# Fitting a nanobody to the helical face of a YlbF family regulator

This site mixes oily and polar chemistry. The target, a YlbF family regulator from Eubacteriales, presents helices on which leucine, isoleucine and valine lie beside glutamines and charged side chains. A binder has to cover the nonpolar surface while supplying partners for the polar groups that it shields from water.

Target sequence, possibly one domain of the protein: MSALDKAFEMCIELGKIVAQTEEYKRFKESEYKLLHDEEARSLIENLQVLQMENQKKKLAGLEPTKEEEDKLKDMEKLALQNPLVKVSHYSNTKFHELMKTISSKIKEGITSCEK

Starting nanobody: EVQLVESGGGLVQAGDSLRLSCTASGRIPSGRSVAWFRQAPGKEREFVSVIAWGTGPTDYADSVRGRFSISADSAKNTVYLQMNSLKPEDTAVYYCAVLSPAAYFGKPSEDYVAHWGQGTQVTVSS

The predicted pose of the binder on its target:
Amino acid sequence: MSALDKAFEMCIELGKIVAQTEEYKRFKESEYKLLHDEEARSLIENLQVLQMENQKKKLAGLEPTKEEEDKLKDMEKLALQNPLVKVSHYSNTKFHELMKTISSKIKEGITSCEK
Amino acid sequence: EVQLVESGGGLVQAGDSLRLSCTASGRIPSGRSVAWFRQAPGKEREFVSVIAWGTGPTDYADSVRGRFSISADSAKNTVYLQMNSLKPEDTAVYYCAVLSPAAYFGKPSEDYVAHWGQGTQVTVSS
Repeated sequence: MSALDKAFEMCIELGKIVAQTEEYKRFKESEYKLLHDEEARSLIENLQVLQMENQKKKLAGLEPTKEEEDKLKDMEKLALQNPLVKVSHYSNTKFHELMKTISSKIKEGITSCEK
Repeated sequence: EVQLVESGGGLVQAGDSLRLSCTASGRIPSGRSVAWFRQAPGKEREFVSVIAWGTGPTDYADSVRGRFSISADSAKNTVYLQMNSLKPEDTAVYYCAVLSPAAYFGKPSEDYVAHWGQGTQVTVSS
């Protein structure tokens, strides 16, 4: 078995362990609750539409108007007032930070083998 | 626990069309987006297209706008990417992804992908 094959096997095992962390469980549970609550889901759907509209302009090399930017910011604030949206956003951020830390630890392992 | 399986990749010539499919193992709830990303050899993975599941709005990266079309079949739990007028620059592994709602705050990023597919290779020869 090659070193590369072994590394891939270890990555799969690492993923199974990550799936057991509280950060992952909270992230998944909070998203489930958000998407199964009609009020919270409606807020996210409205935000999704506005974000996609502004993203279309930026990809086409245009800038959103001040009114369009303000409307998006207002919708973001309104959505984050909902407890389920807030918890889901926070939990996603914490899981993302965990994944960045894992990546850093992999780099640390590589560096430990250098002279 | 949603699993995504892409299919429809292959080797084609410039100007050809291909249709990619992405089928989810479980129902995708309304409020999610499904996106396609691609990664060319030696490059970072980049956004291609997105569809709002249930609500329907779509968007595209500028490099594929007008040539690619994303659609969904809710009954089959499947998202399609129709790729027309393919160019050698479109050569990449194409990944289907389900987005976290956190992706709707600020700029879309692969960091906010909730589930990745395994990818399907598209190769466009000149």

Numbering runs sequentially along each chain and follows no antibody scheme. The nanobody meets the target through its loops, CDR1, CDR2 and CDR3. All structures and outcomes here come from computation, so they are plausible predictions that no measurement has checked.

## 1. Arginine 32 to tyrosine

This CDR1 substitution is predicted to destabilize the complex greatly. Arg32 forms a salt bridge with target Glu31 and rests against Leu35, whereas the tyrosine variant has no reliable placement. A neutral ring cannot replace the charge pairing, which may explain the loss.

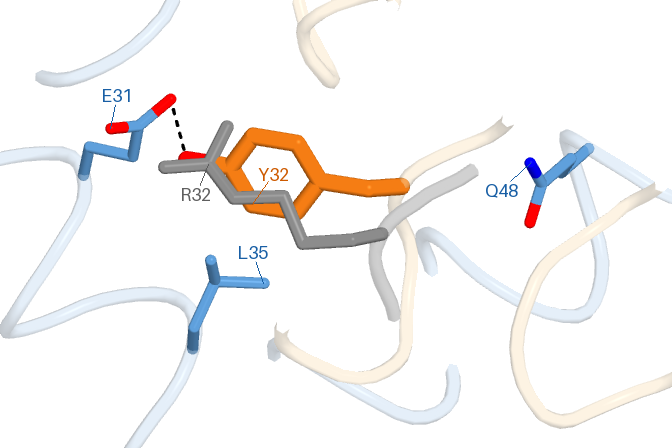
Arginine 32 to tyrosine, with the old side chain in gray, the new one in orange, and target Glu31, Leu35 and Gln48 in blue. Each close-up shows one of several predicted models, with close polar atoms joined by dashes; only those that persist from model to model count as bonds in the text.

## 2. Tyrosine 104 to phenylalanine

Removing this CDR3 hydroxyl is predicted to destabilize the complex. Tyr104 lies against target Ile44, Leu47 and Gln48 and hydrogen bonds to that glutamine. With phenylalanine the binding geometry becomes uncertain, suggesting that the polar group matters.

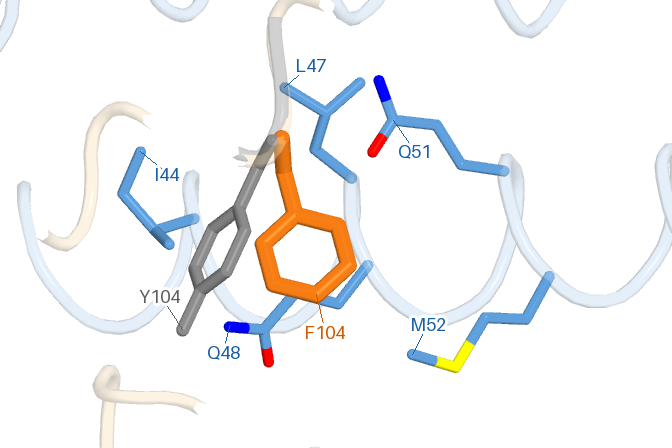
Tyrosine 104 to phenylalanine, with target Ile44, Leu47, Gln48, Gln51 and Met52.

## 3. Valine 50 to leucine

A large destabilization is predicted for this CDR2 substitution. Val50 only grazes target Met52, and the leucine variant finds no dependable position. So slight a contact does not explain the result; the longer side chain may disturb the nanobody's own packing.

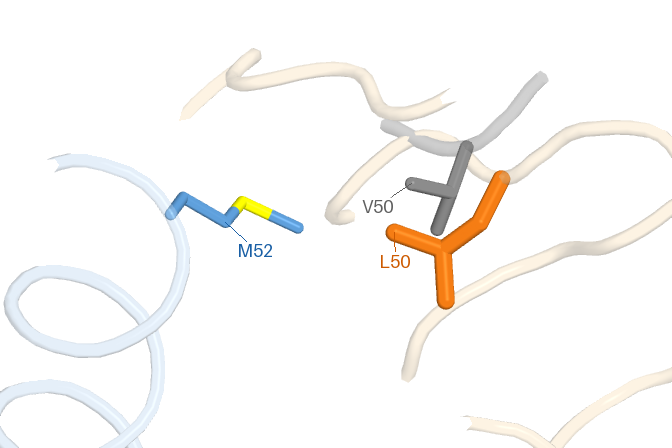
Valine 50 to leucine, with target Met52.

## 4. Phenylalanine 105 to leucine

Leucine at this CDR3 position is predicted to destabilize the complex. Phe105 occupies a mostly nonpolar pocket lined by target Ile44, Leu47, Glu76, Ala79, Leu80, Val85 and His89. Leucine probably fills less of it, although this variant is placed too uncertainly to tell.

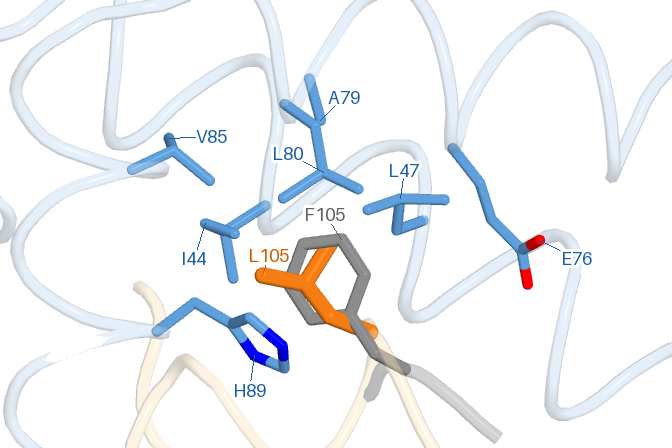
Phenylalanine 105 to leucine, with target residues including Ile44, Leu47, Leu80 and Val85.

## 5. Tyrosine 104 to lysine

Lysine is predicted to destabilize the complex severely. The tyrosine's contacts with target Ile44, Leu47 and Gln48 give way to an unresolved arrangement. Lysine can donate hydrogen bonds, but burying its charge beside nonpolar side chains is likely to be costly.

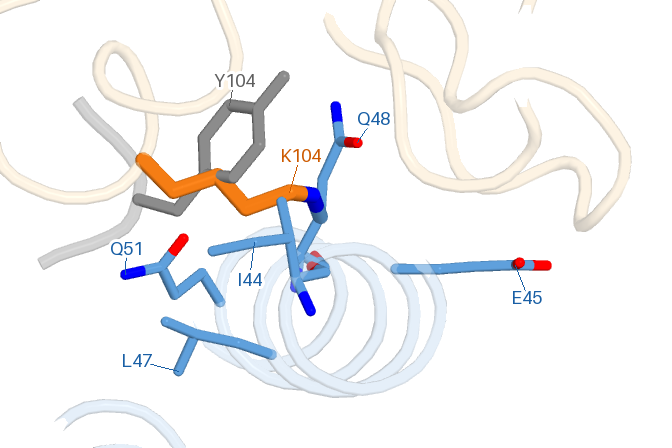
Tyrosine 104 to lysine, with target Ile44, Glu45, Leu47, Gln48 and Gln51.

## 6. Phenylalanine 105 to tyrosine

Adding a hydroxyl here is predicted to destabilize the complex greatly. Phenylalanine sits among target Leu47, Ala79, Leu80 and Val85, while the variant has no convincing fit. The pocket may offer the hydroxyl neither room nor a well-placed partner.

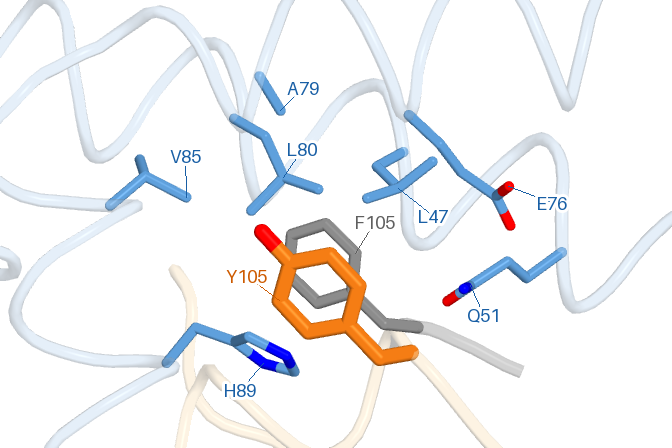
Phenylalanine 105 to tyrosine, with target residues including Leu47, Glu76, Ala79 and Leu80.

## 7. Proline 108 to leucine

The prediction for this CDR3 substitution is a less stable complex. Pro108 brushes target Gln51, and leucine makes no lasting contact. Backbone hydrogen bonds from nanobody Gly31 to target Glu45 and from nanobody Gly106 to target Gln51 disappear, while the backbone of nanobody Tyr104 gains a bond to that glutamine. Proline's rigidity may help to shape the loop.

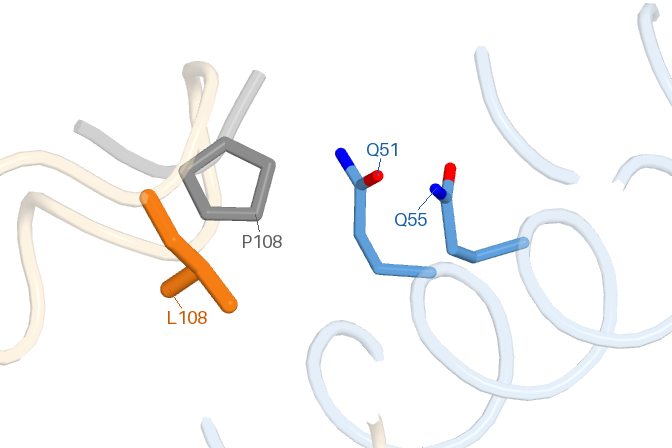
Proline 108 to leucine, with target Gln51 and Gln55.

## 8. Proline 101 to asparagine

This CDR3 substitution is predicted to be strongly destabilizing. Pro101 nestles against target Glu31, Leu34, Leu35 and Ile44, and no trustworthy arrangement emerges with asparagine. A flexible, polar residue probably suits this largely oily patch less well than a rigid, nonpolar ring.

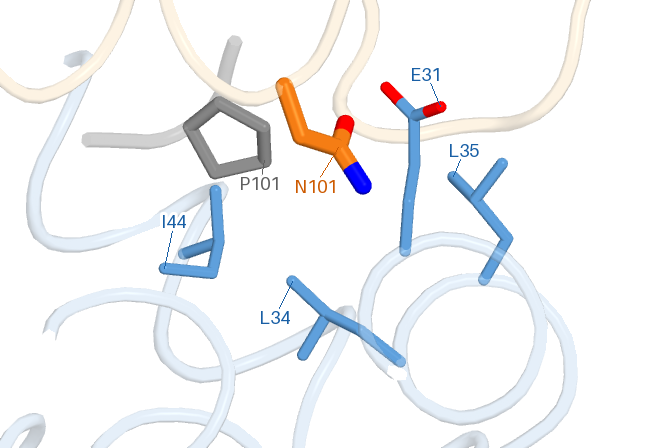
Proline 101 to asparagine, with target Glu31, Leu34, Leu35 and Ile44.

## 9. Aspartate 111 to histidine

With histidine in this part of CDR3, predicted stability falls sharply. Asp111 lies against target His96, but the variant's contacts cannot be assigned reliably. Target Lys100 is also nearby, so losing the negative charge is a plausible cause, as is the added bulk.

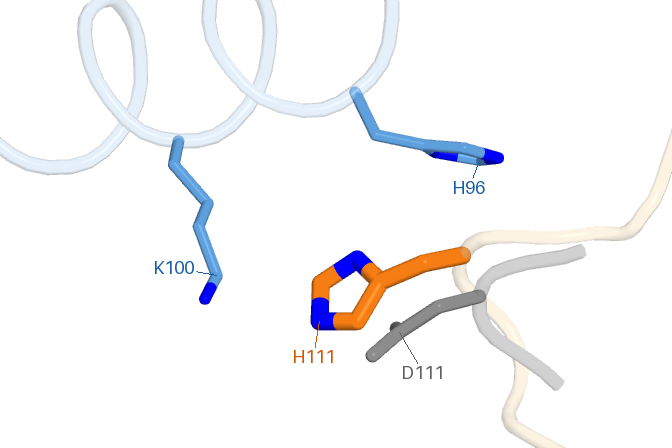
Aspartate 111 to histidine, with target His96 and Lys100.

## 10. Serine 33 to lysine

Placing lysine here in CDR1 is predicted to destabilize the complex greatly. Ser33 hydrogen bonds to target Gln48, and the variant settles into no clear position. A long, charged side chain may not fit where a small hydroxyl does.

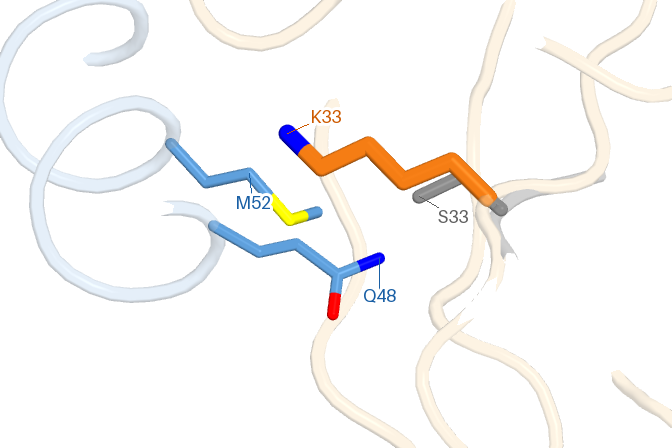
Serine 33 to lysine, with the variant laid onto the earlier design's pose beside target Gln48 and Met52.

## 11. Aspartate 111 to serine

Serine is predicted to cause a large destabilization. The aspartate's contact with target His96 is replaced by an ill-defined interface. Since both a small and a bulky replacement fare badly, lost charge is a likelier explanation than size. The starting nanobody remains the best design so far.

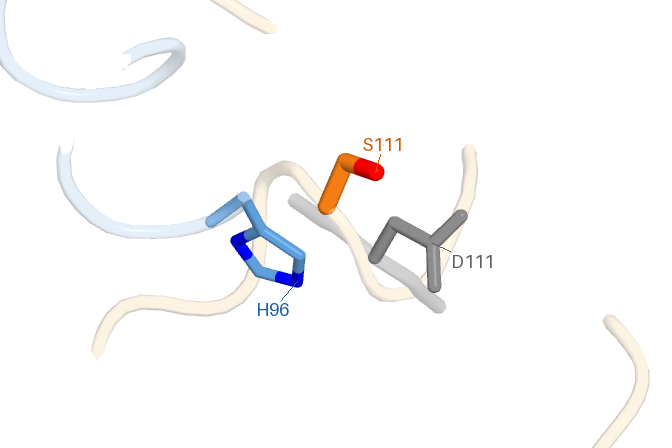
Aspartate 111 to serine, with target His96.

## 12. Threonine 58 to tryptophan

This CDR2 substitution is predicted to stabilize the complex. Thr58 makes a backbone hydrogen bond to target Lys56, whereas tryptophan spreads across Gln48, Gln51 and Met52. Its broad ring probably helps by covering the methionine and the glutamines' carbon atoms.

The surroundings shift too. Nanobody Thr55 takes over from Pro57 against target Met52, and nanobody Tyr60 reaches target Gln55. Nanobody Gly31 loses its bond to target Glu45, nanobody Pro101 leaves target Ile44, and nanobody Arg32 approaches the like charge of target Lys28. Trp58 is carried forward in the best design so far.

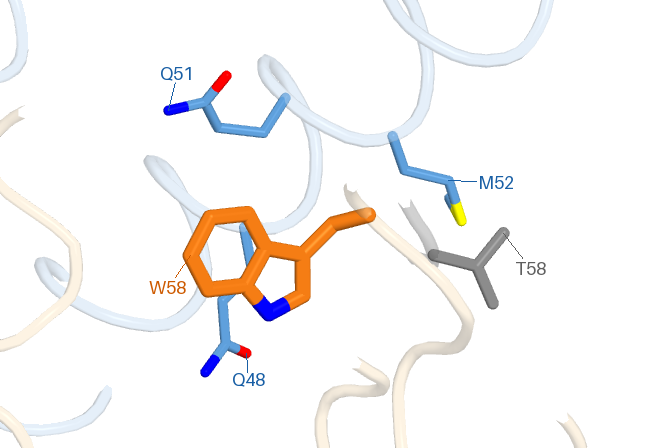
Threonine 58 to tryptophan, with the old binder laid onto the new pose beside target Gln48, Gln51 and Met52.

## 13. Tyrosine 104 to asparagine

Asparagine is predicted to stabilize the complex greatly. In the Trp58 design, Tyr104 touches target Ile44 and Leu47 but lacks its earlier hydrogen bond. Asn104 lies against target Leu47 and Gln48, hydrogen bonds to Gln48 and Gln51, and also bonds to Gln51 through its backbone. A compact, neutral amide both donates and accepts hydrogen bonds, which probably suits these glutamines.

Nanobody Pro101 also regains target Ile44, and nanobody Ala114 meets target Phe27. The best design so far now carries Trp58 and Asn104.

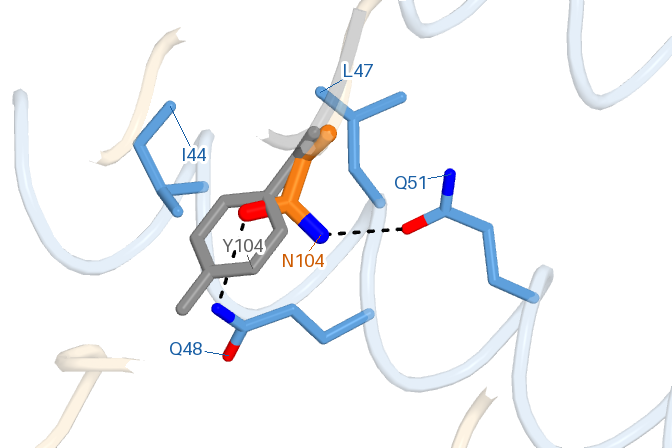
Tyrosine 104 to asparagine, with target Ile44, Leu47, Gln48 and Gln51.

## 14. Aspartate 59 to glutamine

Predicted stability is essentially unchanged by this CDR2 substitution. Either residue only skims target Gln55. Nanobody Tyr60 gains contact with target Leu59, and nanobody Ser100 hydrogen bonds to target Glu31, but added contacts need not bring a net benefit. Asp59 stays.

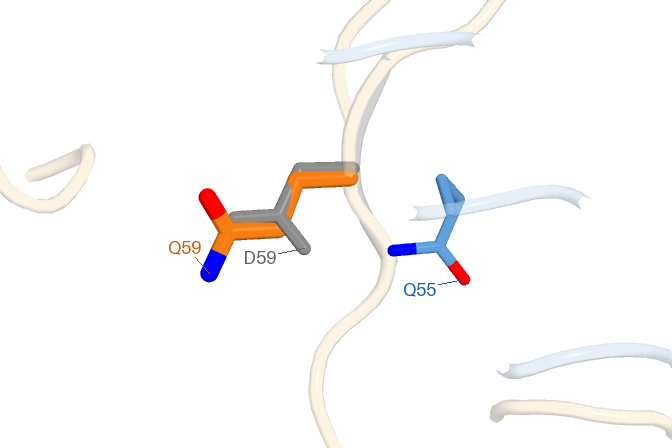
Aspartate 59 to glutamine, with target Gln55.

## 15. Alanine 52 to valine

Enlarging this CDR2 residue is predicted to destabilize the complex severely. Ala52 sits against target Gln48, and the valine variant cannot be placed with assurance. Its branched side chain may crowd a glutamine that nanobody Asn104 also engages.

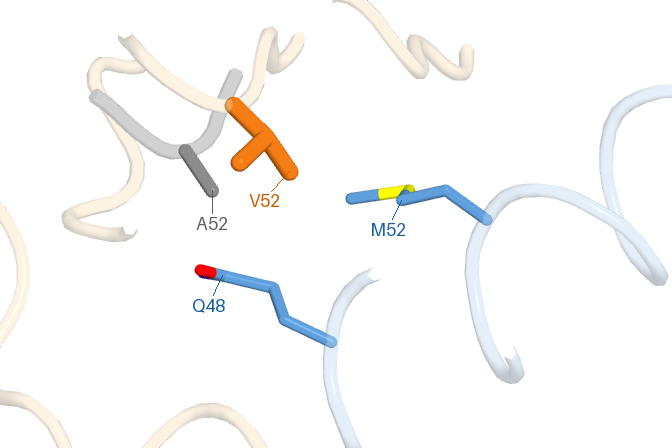
Alanine 52 to valine, with target Gln48 and Met52.

## 16. Phenylalanine 105 to leucine

Repeated alongside Trp58 and Asn104, this substitution is predicted to leave stability about the same. Leucine keeps target Leu47, Leu80, Val85 and His89 but gives up Ile44, Glu76 and Ala79. Nanobody Asn104 picks up target Ile44, and nanobody Tyr112 meets target Asn92. The contrast with trial 4 suggests that the altered interface can compensate for a smaller side chain here. Phe105 is retained.

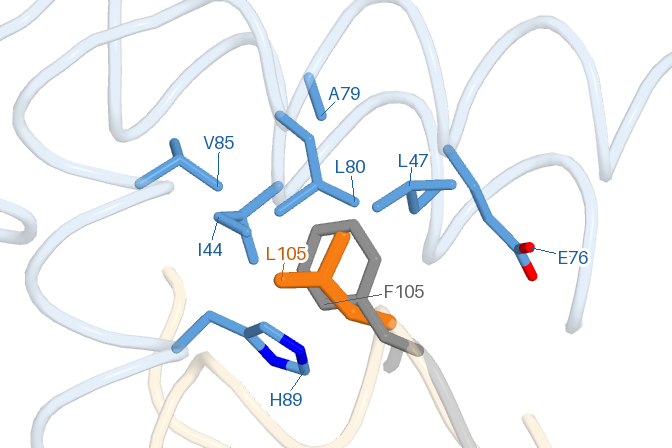
Phenylalanine 105 to leucine, with target residues including Leu47, Leu80, Val85 and His89.

## 17. Proline 29 to threonine

No appreciable change in stability is predicted. Proline and threonine alike make only glancing contact with target Leu35, so this CDR1 position seems peripheral. The substitution is not kept.

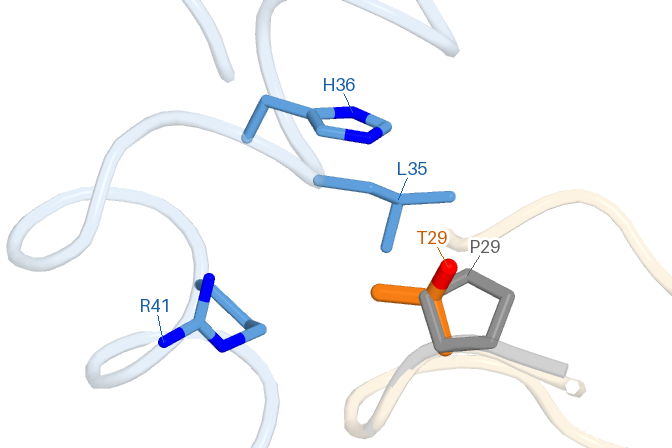
Proline 29 to threonine, with target Leu35, His36 and Arg41.

## 18. Asparagine 104 to phenylalanine

This substitution is predicted to destabilize the complex greatly. The ring contacts target Ile44, Leu47, Ala79 and Val85, and the backbone bond to Gln51 survives, but the side-chain hydrogen bonds to Gln48 and Gln51 vanish. Nanobody Ser100, Pro101 and Ala102 also lose their packing against target Phe27, Ile44 and Asn92, respectively. Extra nonpolar contact apparently cannot repay the lost bonds and disturbed loop.

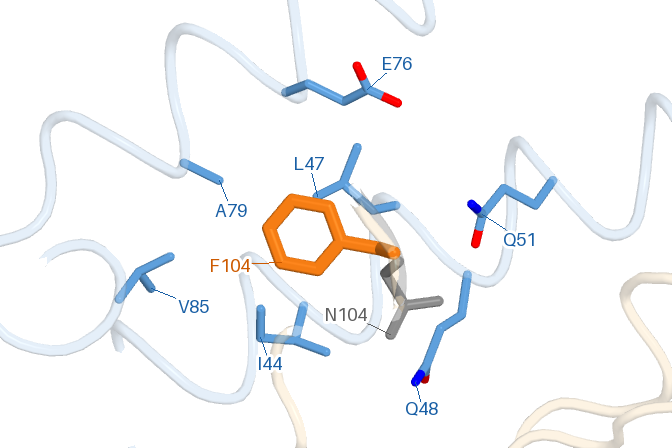
Asparagine 104 to phenylalanine, with target residues including Ile44, Leu47, Gln48 and Gln51.

## What this target wants from a binder

The best design overall combines threonine 58 to tryptophan with tyrosine 104 to asparagine, and is predicted to form a far more stable complex than the starting nanobody.

Final sequence: EVQLVESGGGLVQAGDSLRLSCTASGRIPSGRSVAWFRQAPGKEREFVSVIAWGTGPWDYADSVRGRFSISADSAKNTVYLQMNSLKPEDTAVYYCAVLSPAANFGKPSEDYVAHWGQGTQVTVSS

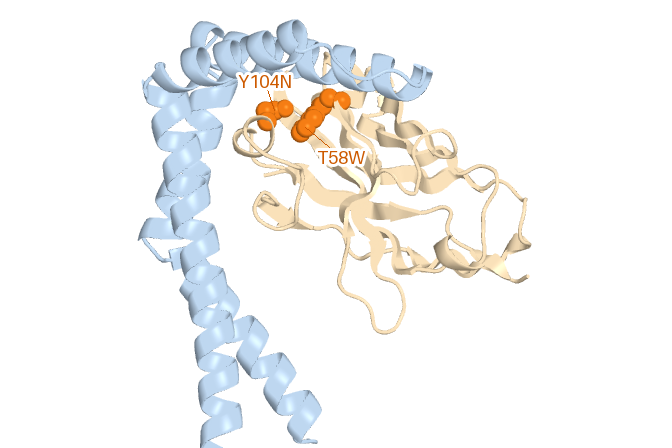
The whole final complex, with the target in pale blue, the binder in pale orange, and side chains that differ from the start as orange spheres.

The predictions favor a CDR3 that matches the site's mixed chemistry. Pro101 covers target Leu34, Leu35 and Ile44, and a small neutral amide at 104 pairs with target Gln48 and Gln51. Position 105 needs a nonpolar side chain for the pocket: phenylalanine, or leucine once Trp58 and Asn104 are present. Aspartate is preferred at 111, where the final design forms a salt bridge to target Lys100.

In the other loops, they favor Arg32 opposite target Glu31, a broad aromatic ring at 58 over target Gln51 and Met52, and small residues at 33 and 52. Positions 29 and 59 tolerate the substitutions tried.

The predictions argue against removing the charges at 32 and 111, enlarging 33, 50 or 52, adding polar groups at 101 or 105, replacing Pro108 with leucine, and putting lysine or phenylalanine at 104.